Client: My target is a DUF2262 domain-containing protein from Acaryochloris: MDHDFLSEITRDGEDGIITIEYEGHTIDIRLISDGQPFGMALQLATEIIEQLPEYDVVAKNIIVNDLCDIYNNGWNEYDEVQADGSLKSVSHPPLTTTEFEQKFFLAGVNITGNTVVELFYDNSGLFWGHAVLVQSLNGSDFNTARAELLG

My starting design is an 85-residue minibinder: QSKIERVLEAFEEKLEEIEDAEEPEYRLFIQREDDGTAKLHVQFVYYDKKNNRSQPAILVIVFEADNDDEAKEIAKALLEAIEER

Backbone model:
Amino acid sequence: MDHDFLSEITRDGEDGIITIEYEGHTIDIRLISDGQPFGMALQLATEIIEQLPEYDVVAKNIIVNDLCDIYNNGWNEYDEVQADGSLKSVSHPPLTTTEFEQKFFLAGVNITGNTVVELFYDNSGLFWGHAVLVQSLNGSDFNTARAELLG
Amino acid sequence: QSKIERVLEAFEEKLEEIEDAEEPEYRLFIQREDDGTAKLHVQFVYYDKKNNRSQPAILVIVFEADNDDEAKEIAKALLEAIEER
């Protein structure tokens, strides 16, 4: 993979944004220096971008492992309150791990210094507008990363 | 002042910061827990044409309830407060 994105970084003070095309849509990779030289975040971001499909697979596996059972045992059944105050009961059948995984789409990446990688996922409304985050605190090493609902 | 009023006031302050904001939408979801408690998830959907023109912005706030009846009462009070504003 070439480094053409290095010539098109948008700077914002100490920080930066790299905009890339990924799987038919545009995503932003935000580089947050956090008091370190910009090159630290840039180096980590470069590593992530060059193998983004592989990191995406890793992150989706983490999402499935951490959240699929949670969805199937609580978030797939709910009451939605209508404007008139009445309740509409909703019950969705459980999803297989494959079906669940297919609802997730990488929406953005934050890189902080050379230590934090955060992958943000759209989840097709499975979690009622809560976004899903996969966070590594060990740079590109996702071995201890977990998935969490935001909000 | 109730938590409902504080939440709505905070959201209205956020909307006032947005030029040409469209009318927001609200969606309310009651999630029941195994121990009999419940959570009311309140989703605020709005458009920030200046920063997010093609996609809506979403803010979700959670109200915890001791039981299903309390969650329903919180939802009713929230809808009434929204209508009054």

Where do they meet?

Consultant: The binder's first strand pairs with a target strand, backbone to backbone, at target Asp79 and Val81. The binder's sheet also meets target loop residues Trp75, Trp128, Gly129 and His130, while its second helix lies against target Val81 and Leu87. All structures and binding effects here are computed, and only experiments could confirm them.

Client: Compare each variant with the incumbent, the best design so far. In the binder's first strand, Phe29 touches target Tyr78, Glu80 and Trp128, and Gln31 touches target Trp75 and Trp128. Up, down, or flat: binding after F29N with Q31R?

Consultant: Down, by prediction. Binder Asn29 keeps only target Tyr78, Arg31 trades target Trp75 for Gly74, and binder Arg27 loses its salt bridge to target Glu80. Removing a ring from between aromatic neighbours is a plausible cost, though either substitution could be responsible.

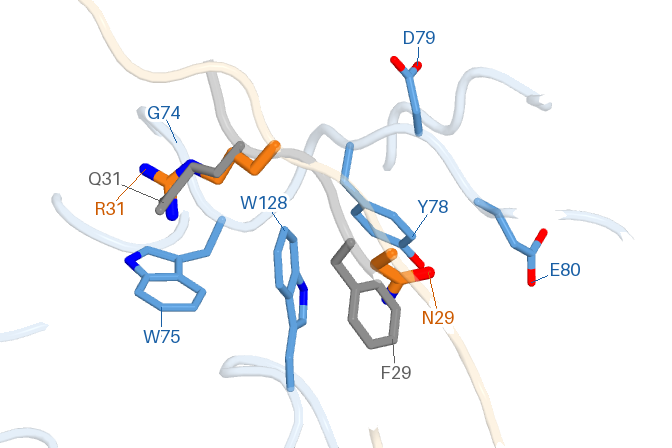
F29N and Q31R near target Trp75, Tyr78 and Trp128, with old side chains gray, new ones orange and target residues blue. Dashes in these pictures mark polar contacts in a single prediction; the text counts only contacts that most of the models share.

Client: Binder Ile30 makes a backbone hydrogen bond with target Asp79 and rests against Val81. True or false: I30T strengthens binding.

Consultant: False; predicted binding gets much weaker, and no reliable bound arrangement emerges. Threonine could offer the same backbone bond, so the likely problem is a smaller, polar side chain against the target's hydrophobic Val81.

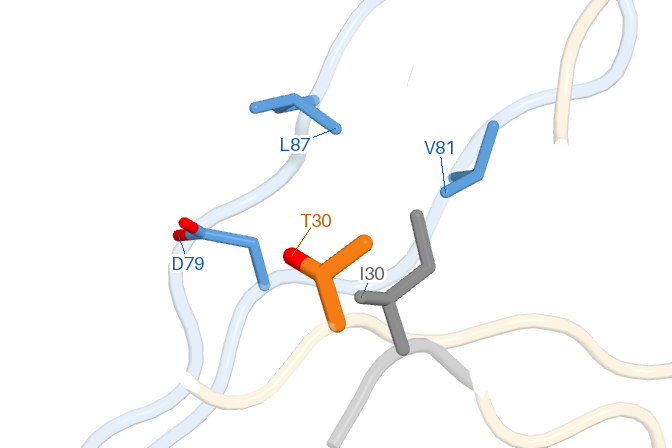
I30T beside target Asp79, Val81 and Leu87.

Client: Binder His41, in the second strand, touches target Trp75 and Trp128 and hydrogen-bonds to His130. How would binding shift with H41Q, plus F29M and I30K at those first-strand contacts?

Consultant: It would likely weaken sharply. The complex is too uncertain to read contacts from. Lysine brings a charge to where threonine already fares poorly, but the three effects cannot be separated.

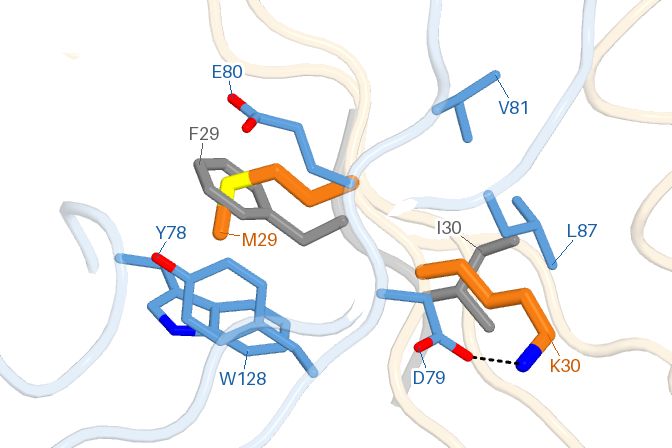
I30K and F29M near target Tyr78, Val81 and Trp128.

Client: On the binder's second helix, Lys72 lies against target Leu87, and Leu79 only grazes target Val81, Gln82, Ala83 and Gly85. I only have budget for variants that improve binding. Does K72L with L79A qualify?

Consultant: It doesn't; predicted binding is about flat. Binder Leu72 still meets target Leu87, Ala79 has no lasting contact, and binder Ala75 loses target Val81. Leucine may simply stand in for lysine's hydrocarbon stem. The starting design remains the incumbent.

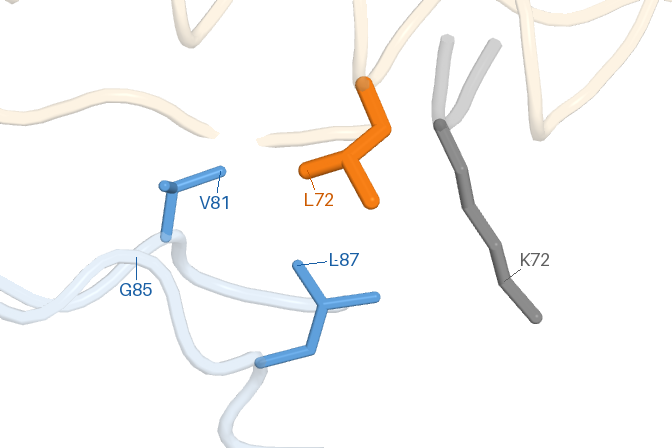
K72L beside target Val81, Gly85 and Leu87.

Client: Binder Phe29 and Gln31 both touch target Trp128. Does F29M with Q31E strengthen or weaken the complex?

Consultant: It is predicted to weaken it greatly, leaving no dependable placement for the binder. Losing a ring and adding a negative charge may both suit this aromatic patch poorly.

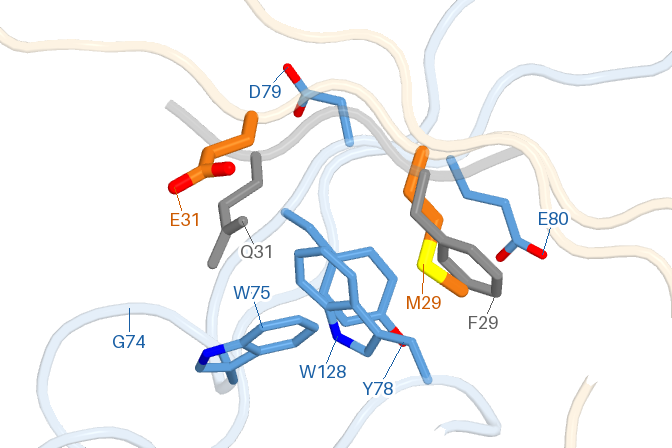
F29M and Q31E near target Trp75, Tyr78, Glu80 and Trp128.

Client: Binder Leu28 pairs backbones with target Val81 and packs against it, while binder Arg32 forms a salt bridge with target Asp79. Explain briefly how L28Y and R32M, with F29Y at the aromatic patch, change binding.

Consultant: They erode predicted binding severely, and the binding geometry becomes uncertain. Methionine cannot keep the salt bridge, and the tyrosines add bulk and polarity along the paired strand; any of these could matter.

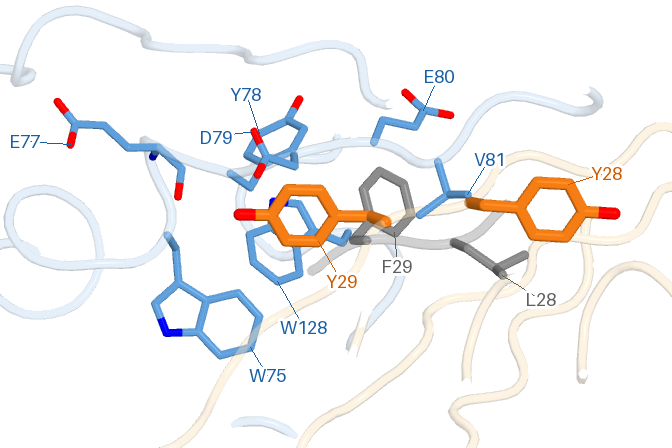
F29Y and L28Y, laid onto the earlier design's pose, near target Tyr78, Val81 and Trp128.

Client: Binder Val62, in the third strand, just brushes target His130. Up, down, or flat: binding after V62E, with Q31H by the target's tryptophans and L79Y by its Ala83?

Consultant: Far down in the prediction, with no trustworthy complex to inspect. A charge replacing valine might disturb the binder's own packing, but no substitution is isolated here.

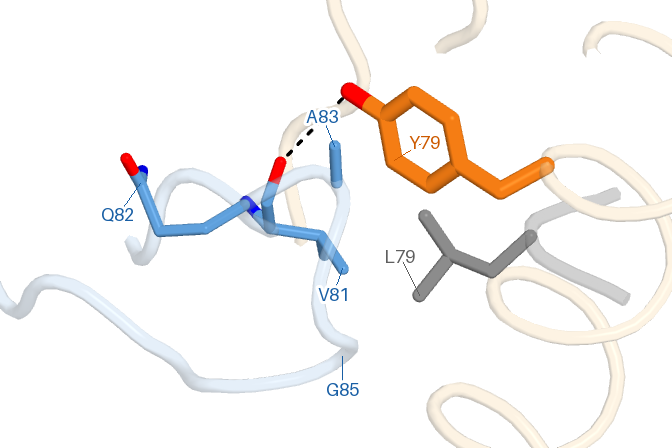
L79Y beside target Val81, Gln82, Ala83 and Gly85.

Client: Binder Leu28 sits on target Val81, whereas binder Ile61, in the third strand, has no consistent target contact. True or false: L28F with I61M strengthens binding.

Consultant: True, predicted binding improves, and this variant becomes the incumbent. Binder Phe28 keeps the backbone bond and packing with target Val81, and binder Met61 stays off the target. Binder Leu79 now meets target Ala83, while binder Phe29 loses target Glu80. The larger ring may cover the valine better, or methionine may adjust the binder's core.

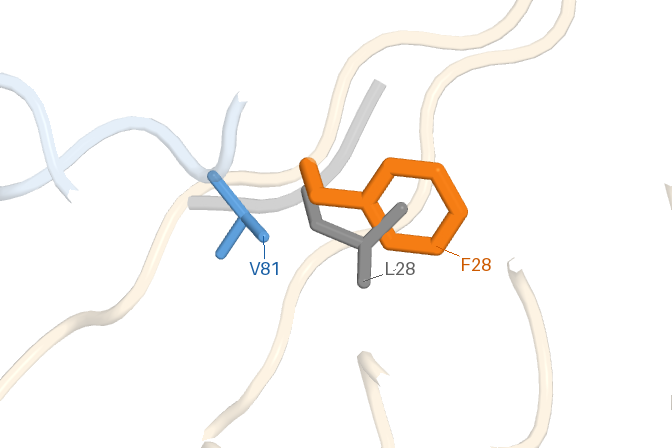
L28F beside target Val81.

Client: Binder Val62 now only skims target His130 and Gly151. How would binding shift if the binder took on V62G?

Consultant: It would likely weaken. Binder Gly62 makes no stable contact, binder His41 stops packing against target His130, and binder Leu79 leaves target Ala83. Valine favors strands and glycine loosens them, so this position probably supports the interface indirectly.

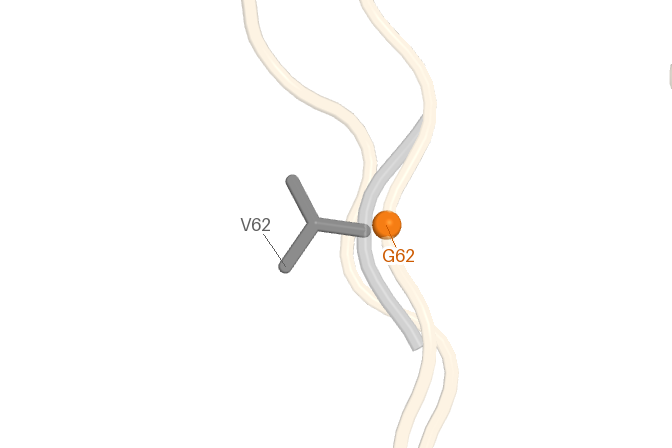
V62G, with the old binder laid onto the new pose and no target residue close enough to draw.

Client: Binder Gln31 touches the target's Trp75 and Trp128, binder Ala75 its Val81, and binder Leu79 its Ala83. Does Q31H with A75N and L79I qualify for my budget?

Consultant: It doesn't; computed binding goes far down, and the binder finds no convincing position. Asparagine may be too large and polar for alanine's place against the valine, though the other substitutions could contribute.

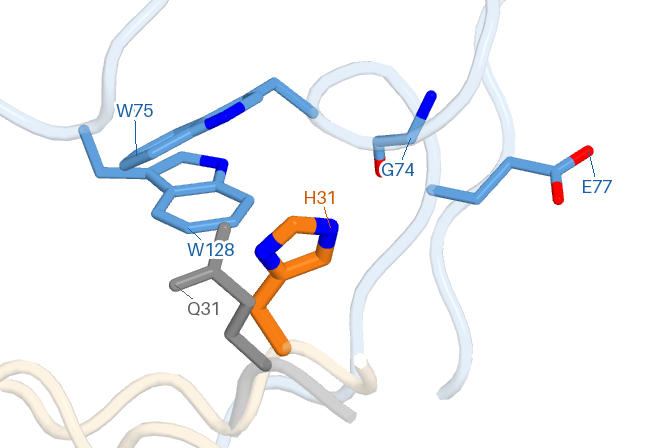
Q31H near target Gly74, Trp75, Glu77 and Trp128.

Client: Binder Gln43, in the second strand, hydrogen-bonds to the backbone of target Trp128. Does Q43N strengthen or weaken the complex?

Consultant: Weakens it, as modelled. Binder Asn43 keeps that bond, but binder Gln31 loses target Trp75, while binder Phe29 regains target Glu80. The shorter side chain may hold its bond only by shifting the sheet.

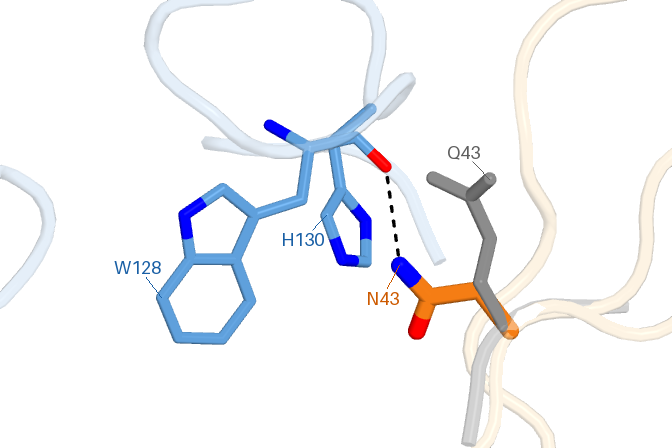
Q43N near target Trp128 and His130, with the old binder laid onto the new pose.

Client: Explain how Q31L, at the target's tryptophans, and A75V, at its Val81, together change binding.

Consultant: They erode predicted binding heavily, with no credible docking. Extra hydrophobic surface is evidently not enough: valine may crowd the helix contact, or glutamine's polar tip may be needed.

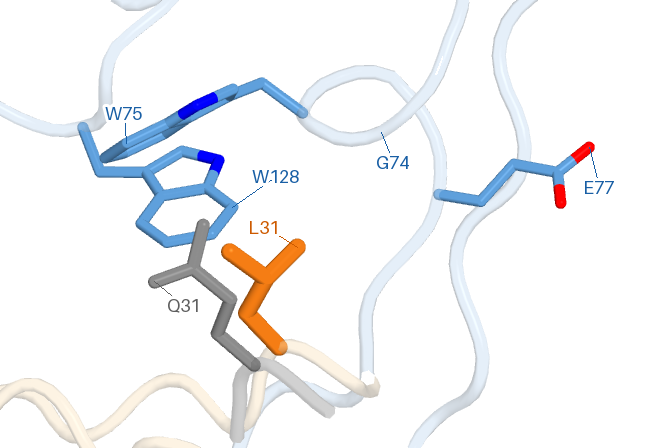
Q31L near target Gly74, Trp75, Glu77 and Trp128.

Client: The incumbent still has Gln31 against those tryptophans and Leu79 against target Ala83. Up, down, or flat: binding after Q31K with L79Y?

Consultant: Down, by a large predicted margin. Yet binder Lys31 touches both tryptophans, and binder Tyr79 lies against target Val81, Gln82 and Ala83, hydrogen-bonding to the Val81 backbone. These contacts don't explain the loss.

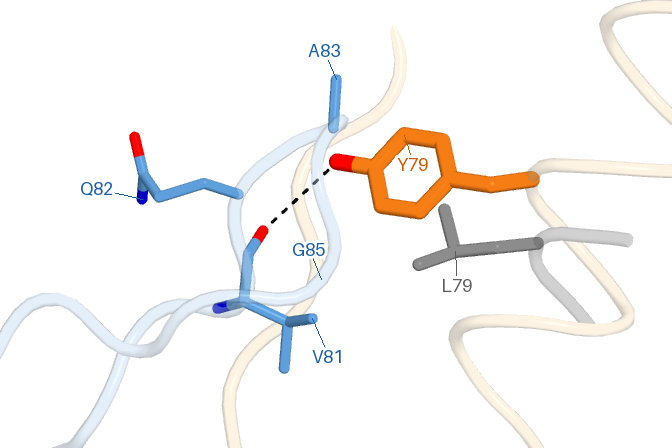
L79Y near target Val81, Gln82, Ala83 and Gly85.

Client: Binder Phe29 nestles against target Tyr78 and Trp128. True or false: F29Y alone strengthens binding.

Consultant: False; binding is expected to get much weaker. Binder Tyr29 keeps both aromatic partners and adds target Glu80, but binder Arg27 loses its salt bridge to that glutamate, and binder Leu79 loses target Ala83. The only addition is a hydroxyl, which may be costly to bury or may disturb the nearby charge pair.

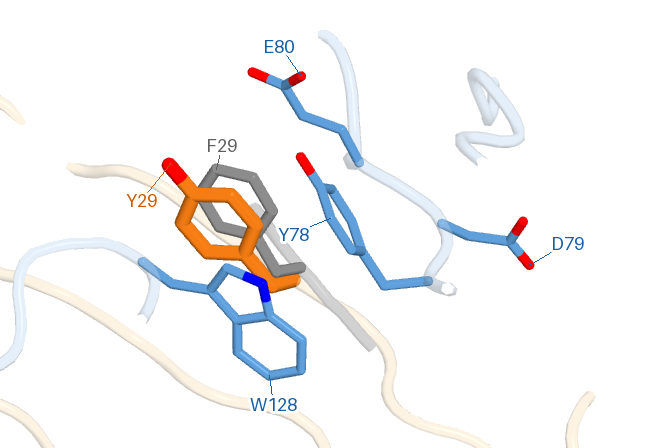
F29Y beside target Tyr78, Asp79, Glu80 and Trp128.

Client: How would binding shift with Q43L, replacing the amide that bonds to the target's Trp128 backbone?

Consultant: It would likely weaken. Binder Leu43 touches target Trp128 and Gly129 without the hydrogen bond. Binder His41, Val60 and Leu79 lose packing against target His130, Gly129 and Ala83, respectively. Since asparagine keeps the bond and also does worse, reach may matter more than the bond itself.

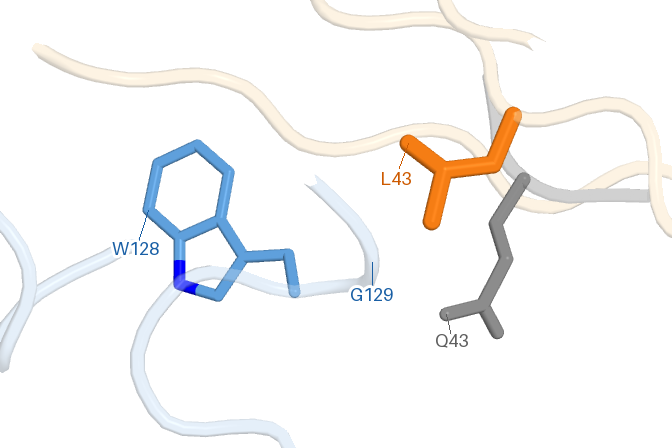
Q43L beside target Trp128 and Gly129.

Client: Binder Val60, in the third strand, covers target Gly129 and His130. Does V60L earn a place in my budget, combined with F29Y at the aromatic patch and L79M at target Ala83?

Consultant: It doesn't; predicted binding goes down. Binder Leu60 keeps only target His130, which binder His41 stops packing against. Binder Tyr29 again adds target Glu80, and binder Met79 reaches target Val81 and Ala83. The drop is smaller than with F29Y alone, perhaps because binder Arg27 keeps its salt bridge.

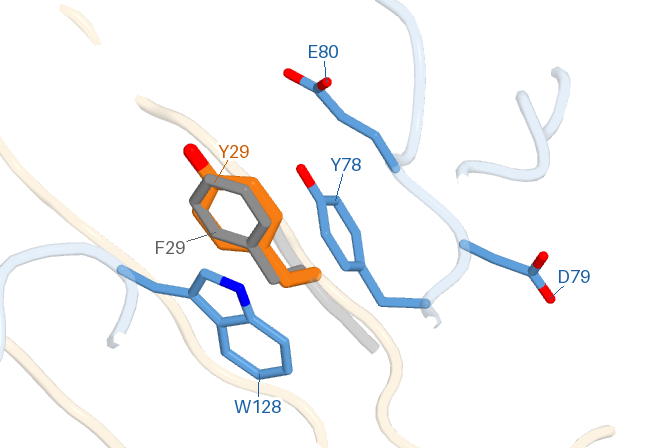
F29Y near target Tyr78, Glu80 and Trp128.

Client: Binder Lys72 leans on target Leu87. Does K72Q strengthen or weaken the complex?

Consultant: Strengthens it, in the prediction, so K72Q joins L28F and I61M in the incumbent. Binder Gln72 keeps target Leu87 and hydrogen-bonds to the backbone of target Gly85, which binder Lys76 now also touches. The amide probably anchors the helix through a bond that the earlier leucine cannot make.

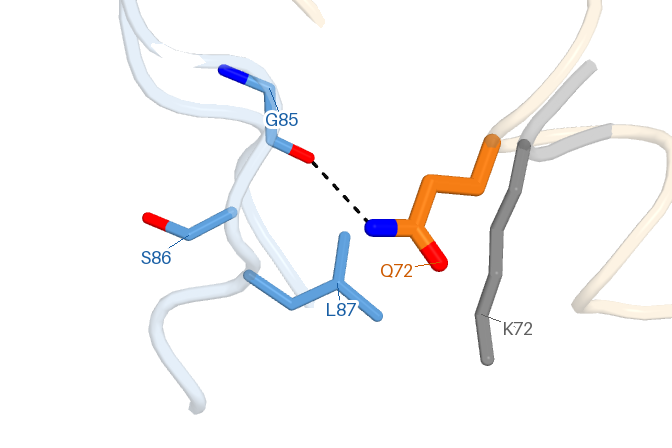
K72Q beside target Gly85, Ser86 and Leu87.

Client: Binder Gln43 now touches target Gly129 besides bonding to Trp128. Binder Leu15, in the first helix, and Gln55, in a loop, make no regular target contact. Explain briefly how L15M, Q43R and Q55K change binding.

Consultant: They boost predicted binding, and all three enter the incumbent. Binder Arg43 lies against target Trp128 and Gly129 without the backbone bond, while binder Met15 and Lys55 remain off the interface. Arginine's long reach and flat, charged tip suit a tryptophan, and extra positive charge may suit this acidic target. Still, the gain belongs to the set.

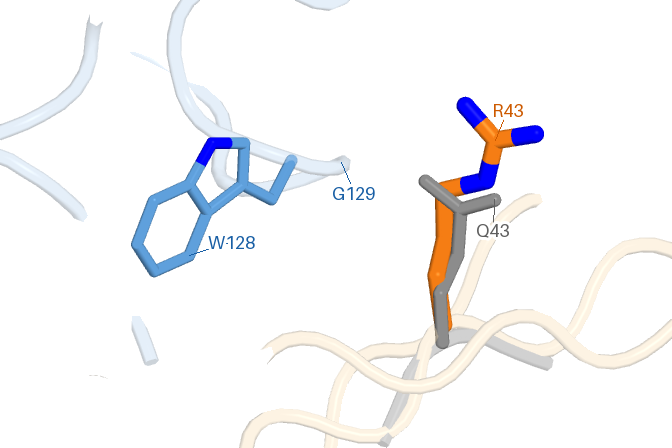
Q43R beside target Trp128 and Gly129.

Client: Binder Arg27 pairs with target Glu80, and binder Phe29 with target Tyr78 and Trp128. Up, down, or flat: binding after R27S with F29A?

Consultant: Down, as computed, so the incumbent stays. Binder Ser27 touches target Trp128 instead, and binder Ala29 still meets both rings. Binder Gln31 moves from target Trp128 to Trp75, and binder Val60 gains target Trp128, while binder Arg43 and Leu79 lose target Gly129 and Ala83, respectively. This reshuffling probably cannot replace the salt bridge and the phenyl ring.

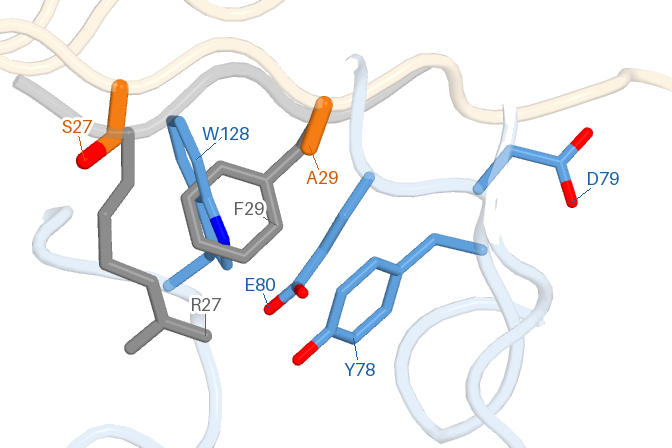
F29A and R27S near target Tyr78, Glu80 and Trp128.

Client: Which design comes out best?

Consultant: The one carrying L15M, L28F, Q43R, Q55K, I61M and K72Q, which has a confidently modelled interface and is predicted to bind far better than the start: QSKIERVLEAFEEKMEEIEDAEEPEYRFFIQREDDGTAKLHVRFVYYDKKNNRSKPAILVMVFEADNDDEAQEIAKALLEAIEER

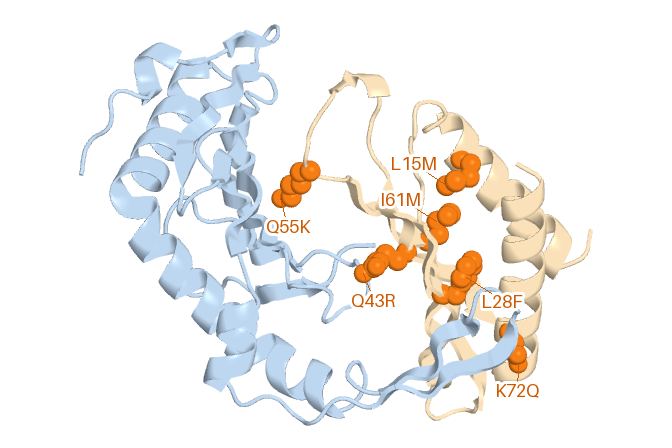
The whole final complex, with the target pale blue, the binder pale orange and side chains that differ from the start as orange spheres.

Client: So what does this target want from a binder?

Consultant: The predictions favor a first strand that pairs with the target's backbone and covers its Val81 with hydrophobic side chains, here binder Phe28 and Ile30. Between them, binder Phe29 offers a plain aromatic ring to target Tyr78 and Trp128. On the flanks, binder Arg27 and Arg32 meet target Glu80 and Asp79.

Against the target's loops, they favor binder Gln31, His41 and Val60, with a long, polar-tipped residue at 43. On the helix, they favor a hydrogen-bonding Gln72 and keeping Ala75 small.

They disfavor tyrosine at binder position 29, threonine at 30, shorter side chains at 43 and glycine at 62. Every variant altering binder Gln31 or Ala75 also has weaker predicted binding, though always alongside other substitutions, so the case for keeping those two is less direct.